Engineer: The target is a dinitrogenase iron-molybdenum cofactor biosynthesis domain-containing protein from Methanobacterium: MGDDQIKNILFPTEDEMGLNSPICPHFGKTPYLTLLKVEDDIIMDLKVFETQGRHAGGHATAAEVVLINDGDVVICGNLGGKAVEILGNGGVQVFSGANGTVSQAFHQWKNEDLKPGSLEPCTEGHH

The starting antibody Fv, numbered sequentially along each chain, is: VH: EVQLVQSGAEVKKPGESLRISCKGSGYDITYSYIEWVRQMPGKGLEWMGDIVPAISATTYSPSFQGHVTISADKSISTAYLQWSSLKASDTAMYYCARREDKAGDSLGYWGQGTLVTVSS VL: DIVMTQTPLSLPVTPGEPASISCKSSQSLQIPGAPNNYLTWYLQKPGQSPQLLIYWASKRASGVPDRFSGSGSGTDFTLKISRVEAEDVGVYYCQNILQAPFTFGQGTKLEIK

Analyst: Every structure and outcome here is predicted rather than measured.

Engineer: Light-chain Y38 hydrogen-bonds to target D45. Would the Y38->H mutant improve on our starting template?

Analyst: Yes, a predicted improvement, and it becomes the template. Histidine only grazes D45, and heavy-chain D101 loses its salt bridge to target K47, so the contacts don't explain the gain.

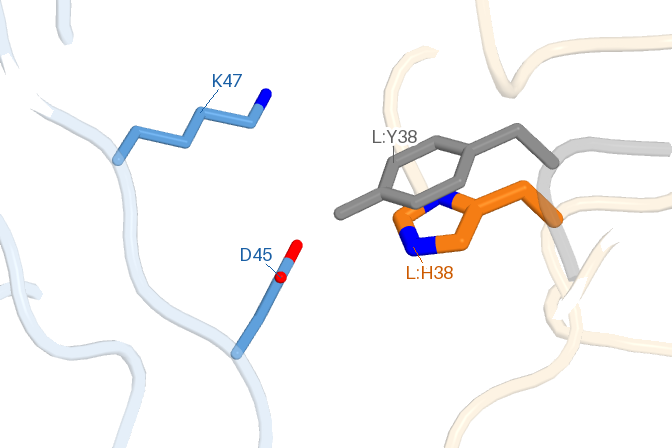
Light-chain Y38->H near target D45 and K47, with the old side chain gray, the new orange and target residues blue. Here and below, any dashes link polar atoms that lie close in one sampled model; the text counts only contacts that most of the models share.

Engineer: Heavy-chain K102 lies against target I6 and N8 and pairs with D72, while light-chain K59 pairs with target E39. Does K102->N/K59->L leave affinity intact?

Analyst: No, predicted affinity drops sharply, with no reliable pose. Removing both salt bridges is the likely cause.

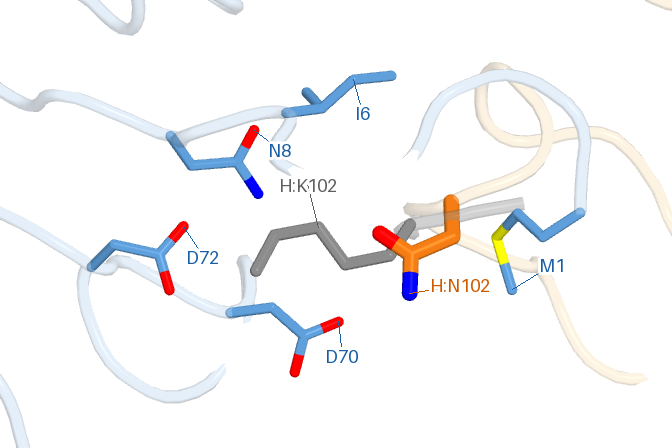
Heavy-chain K102->N near target I6, N8 and D72.

Engineer: Heavy-chain Y31 rests on target helix residues E64, L67 and I68, and heavy-chain Y33 on I68. Does heavy-chain Y31->L/Y33->R/K102->R tend to improve or spoil binding?

Analyst: It is predicted to spoil it badly, leaving the pose uncertain. Arginine keeps the charge at 102, so lost aromatic packing may matter, but no edit is isolated.

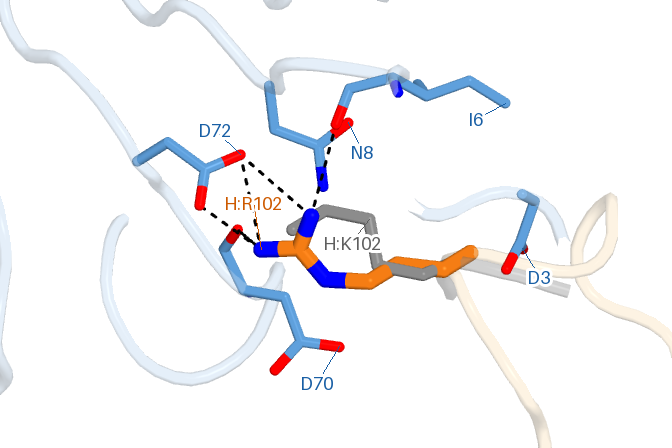
Heavy-chain K102->R near target I6, N8 and D72.

Engineer: Heavy-chain D105 forms a salt bridge with target K47. Would switching to D105->R improve our hit?

Analyst: No, a predicted setback. No dependable pose emerges, but arginine would plausibly repel the lysine that aspartate attracts.

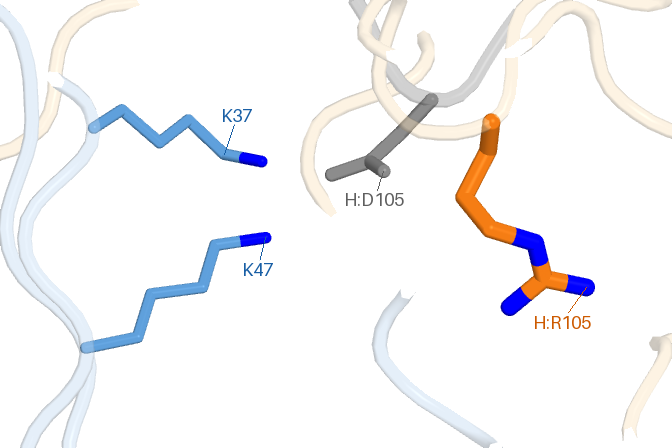
Heavy-chain D105->R near target K37 and K47.

Engineer: Light-chain Y55, in the framework, makes no lasting target contact. Does Y55->K preserve affinity?

Analyst: Yes, expected affinity is about the same, so the template stays. Lysine just brushes target D3, and the pose shifts, with gained and lost contacts that may cancel.

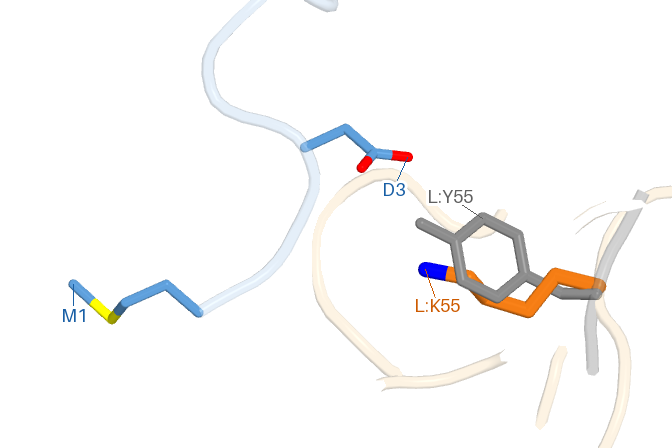
Light-chain Y55->K near target M1 and D3.

Engineer: Does heavy-chain Y33->L alone, replacing the ring against target I68, help or harm binding?

Analyst: It greatly harms modelled binding. The pose is unresolved, but leucine may lack the ring's reach and broad face.

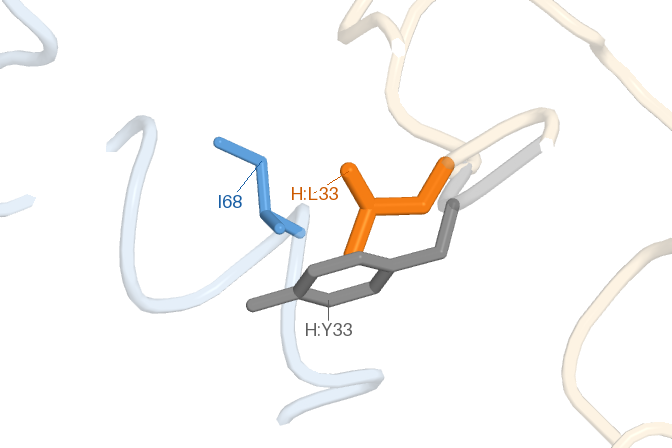
Heavy-chain Y33->L near target I68.

Engineer: Heavy-chain I55 touches target A60. Heavy-chain D101 bonds to target N8 and K37 and sits against N69 and D70. Would I55->D/D101->H make a better template?

Analyst: Yes, a large predicted improvement, and both edits carry forward. The new aspartate pairs with target R54, contacts G58 and hydrogen-bonds to the backbone of H59 and A60. Histidine gives up the K37 salt bridge but bonds to the backbone of target I68. Removing a negative charge beside D70 may also help, though neither edit can take sole credit.

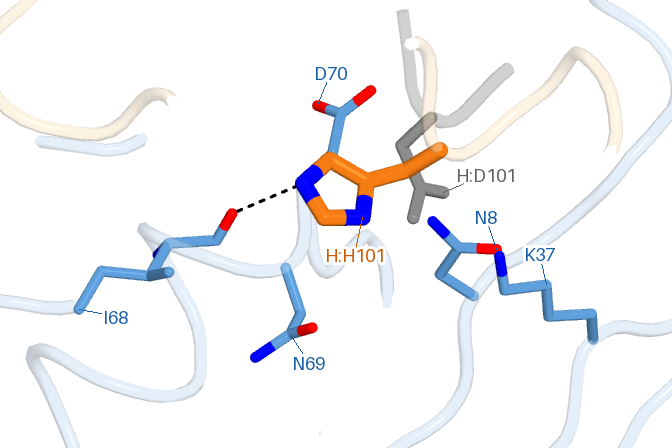
Heavy-chain D101->H near target K37, I68, N69 and D70.

Engineer: Heavy-chain D55 now holds that target loop, and light-chain I31 touches target D45. Does affinity survive D55->N/I31->F?

Analyst: No, computed affinity drops. Asparagine only skims target H59 and A60, while phenylalanine settles on target L46. Either the looser loop contact or the bulkier ring could be responsible.

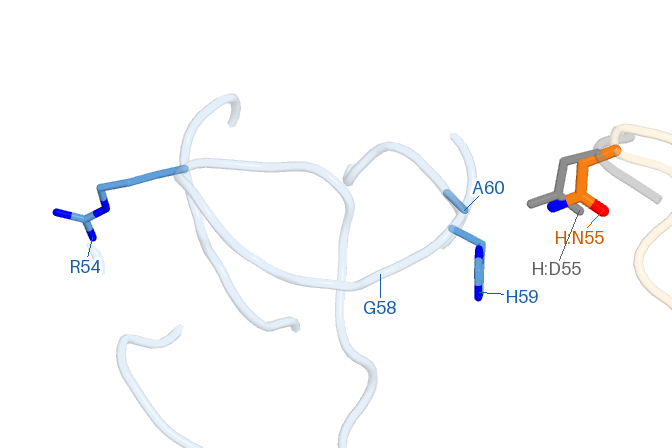
Heavy-chain D55->N near target R54, G58, H59 and A60.

Engineer: Heavy-chain Y31 covers the target helix, heavy-chain T59 grazes target H55, and heavy-chain D105 bridges target K37 and K47. Does Y31->T/T59->V/D105->Y improve or spoil binding?

Analyst: It is expected to spoil it severely. Without a trustworthy pose, I can only suspect the loss of helix packing and salt bridges.

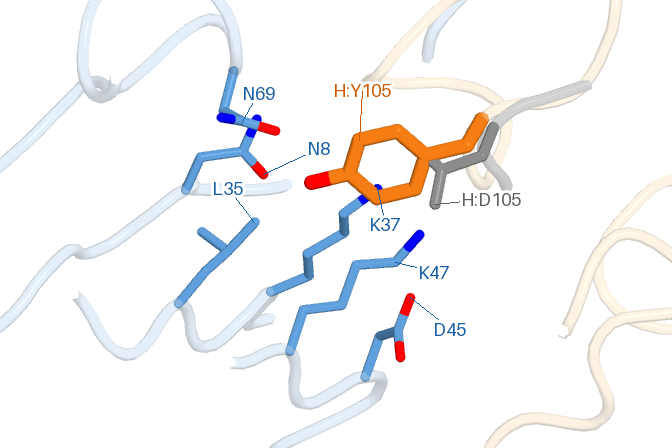
Heavy-chain D105->Y, laid onto the earlier design's pose, near target K37, D45 and K47.

Engineer: Light-chain A34 lightly touches target I43, M44 and D45. Would heavy-chain D55->A/light-chain A34->M, which also replaces the loop-binding aspartate, improve our hit?

Analyst: No, it's a lateral change in the predictions, and the template stands. Alanine loses the polar bonds to the loop, while methionine nestles against target I43, D45 and L46. These may offset each other, or the aspartate may contribute little.

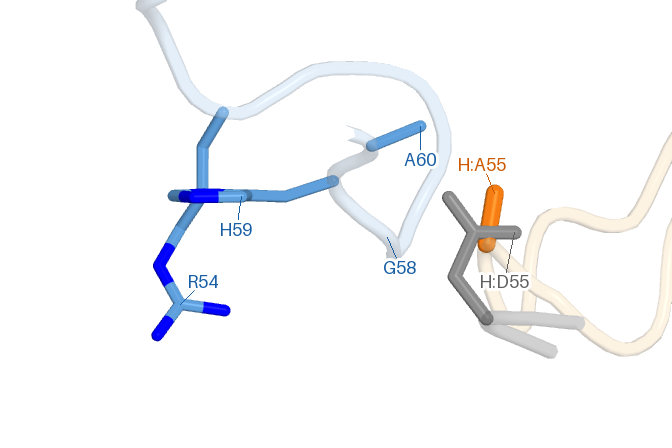
Heavy-chain D55->A near target R54, G58, H59 and A60.

Engineer: Heavy-chain A54 has no steady partner, light-chain A34 skims target I43 to D45, and light-chain H38 now hydrogen-bonds to D45. Does A54->L/A34->V/H38->R leave affinity unchanged?

Analyst: No, predicted affinity actually increases, and this mutant becomes the template. Leucine reaches target E64 and I68, and valine lies against target I43, M44 and D45. Arginine forms a salt bridge with D45 and bonds to the backbone of target L46. Together, fuller packing and charge pairing probably outweigh the losses, including heavy-chain D55's bridge to target R54.

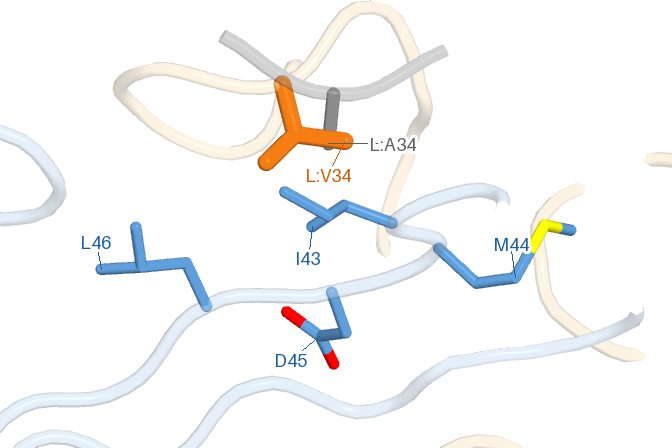
Light-chain A34->V near target I43, M44, D45 and L46.

Engineer: Heavy-chain Y33 and Y109 rest on target I68 and M1, respectively. Does Y33->F/Y109->I strengthen or weaken binding?

Analyst: It seems to do neither in the predictions, so we keep the template. Phenylalanine still covers I68, while isoleucine loses M1. The ring at 33 apparently matters more than its hydroxyl.

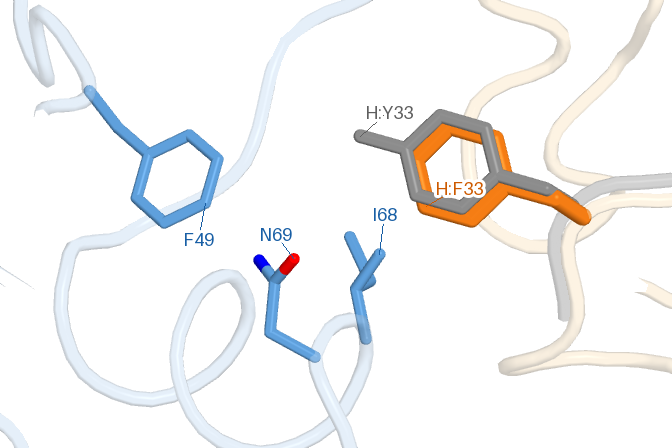
Heavy-chain Y33->F near target F49, I68 and N69.

Engineer: Heavy-chain D105 pairs with target K37 and K47, though close to acidic D45, and heavy-chain G108 grazes target M1. Would D105->S/G108->I improve the template?

Analyst: No, a large predicted setback. Serine hydrogen-bonds to both lysines, and isoleucine finds no stable contact. Neutral hydrogen bonds probably cannot replace the salt bridges, though losing glycine's flexibility may also hurt.

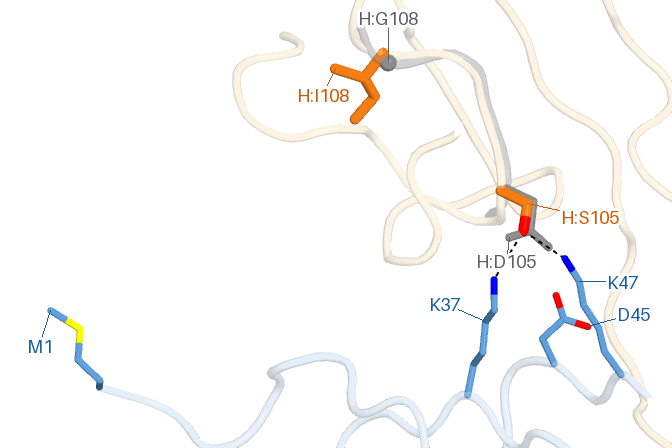
Heavy-chain D105->S/G108->I near target M1, K37, D45 and K47.

Engineer: Heavy-chain D55 bonds to the backbone of target H59 and A60, and light-chain I31 leans on target D45. Does D55->T/I31->P leave affinity intact?

Analyst: No, modelled affinity falls. Threonine touches A60 without those bonds, and proline scarcely reaches D45. Either loss could account for it.

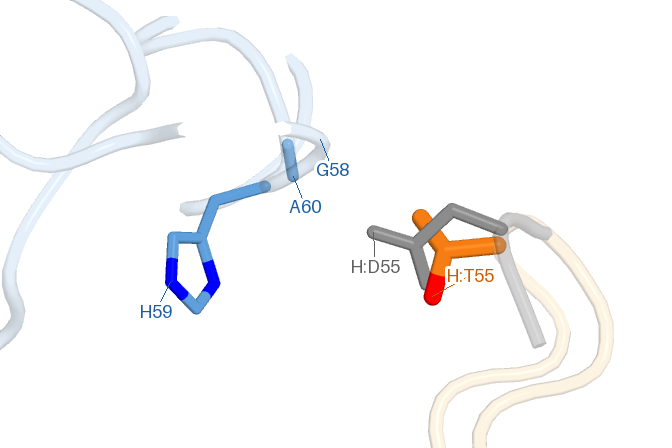
Heavy-chain D55->T near target G58, H59 and A60.

Engineer: Heavy-chain G108 brushes target M1, while light-chain R38 engages target D45 and L46. Does G108->I/R38->H tend to improve or spoil binding?

Analyst: It tends to spoil predicted binding. Isoleucine meets M1 and histidine hydrogen-bonds to D45, but the salt bridge and L46 backbone bond disappear. That suggests arginine fits better, although the glycine edit may share the blame.

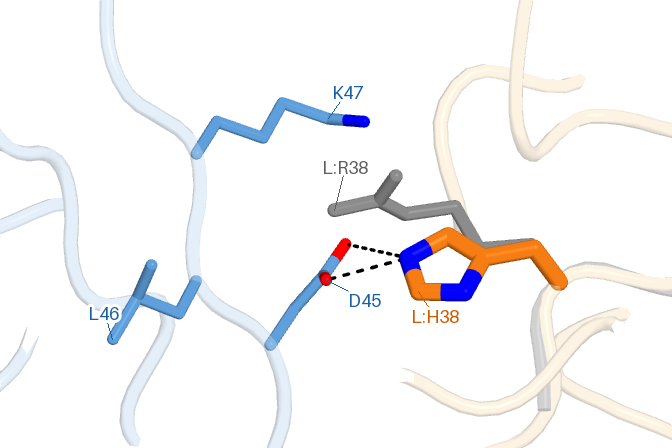
Light-chain R38->H near target D45, L46 and K47.

Engineer: Which design comes out best overall?

Analyst: The template with heavy-chain A54->L/I55->D/D101->H and light-chain A34->V/Y38->R, predicted to be far better than the start: VH: EVQLVQSGAEVKKPGESLRISCKGSGYDITYSYIEWVRQMPGKGLEWMGDIVPLDSATTYSPSFQGHVTISADKSISTAYLQWSSLKASDTAMYYCARREHKAGDSLGYWGQGTLVTVSS VL: DIVMTQTPLSLPVTPGEPASISCKSSQSLQIPGVPNNRLTWYLQKPGQSPQLLIYWASKRASGVPDRFSGSGSGTDFTLKISRVEAEDVGVYYCQNILQAPFTFGQGTKLEIK

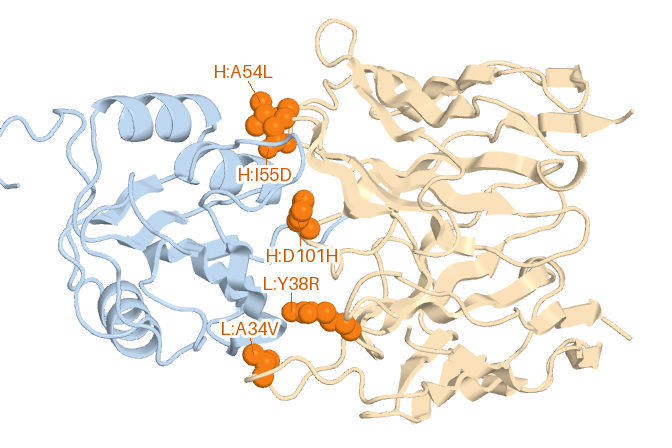
The final complex, with the target pale blue, the binder pale orange and side chains that differ from the start as orange spheres.

Engineer: What does this target want from a binder?

Analyst: The predictions favor hydrophobic cover around target I68, supplied by heavy-chain Y31, V52, L54 and an aromatic ring at 33. They also favor complementary charges: heavy-chain D105 for target K37 and K47, heavy-chain K102 for target D72, light-chain R38 for target D45, and light-chain K59 for target D3 and E39. Heavy-chain H101 and D55 add bonds to the target backbone, though D55 may be replaceable, and light-chain V34 covers the strand at target I43 to D45.

The clearest things to avoid are leucine at heavy-chain 33 and charge reversal at heavy-chain 105. Combined edits also caution against neutralizing heavy-chain D105 or replacing heavy-chain Y31, K102 or G108, or light-chain I31, although their separate effects remain uncertain.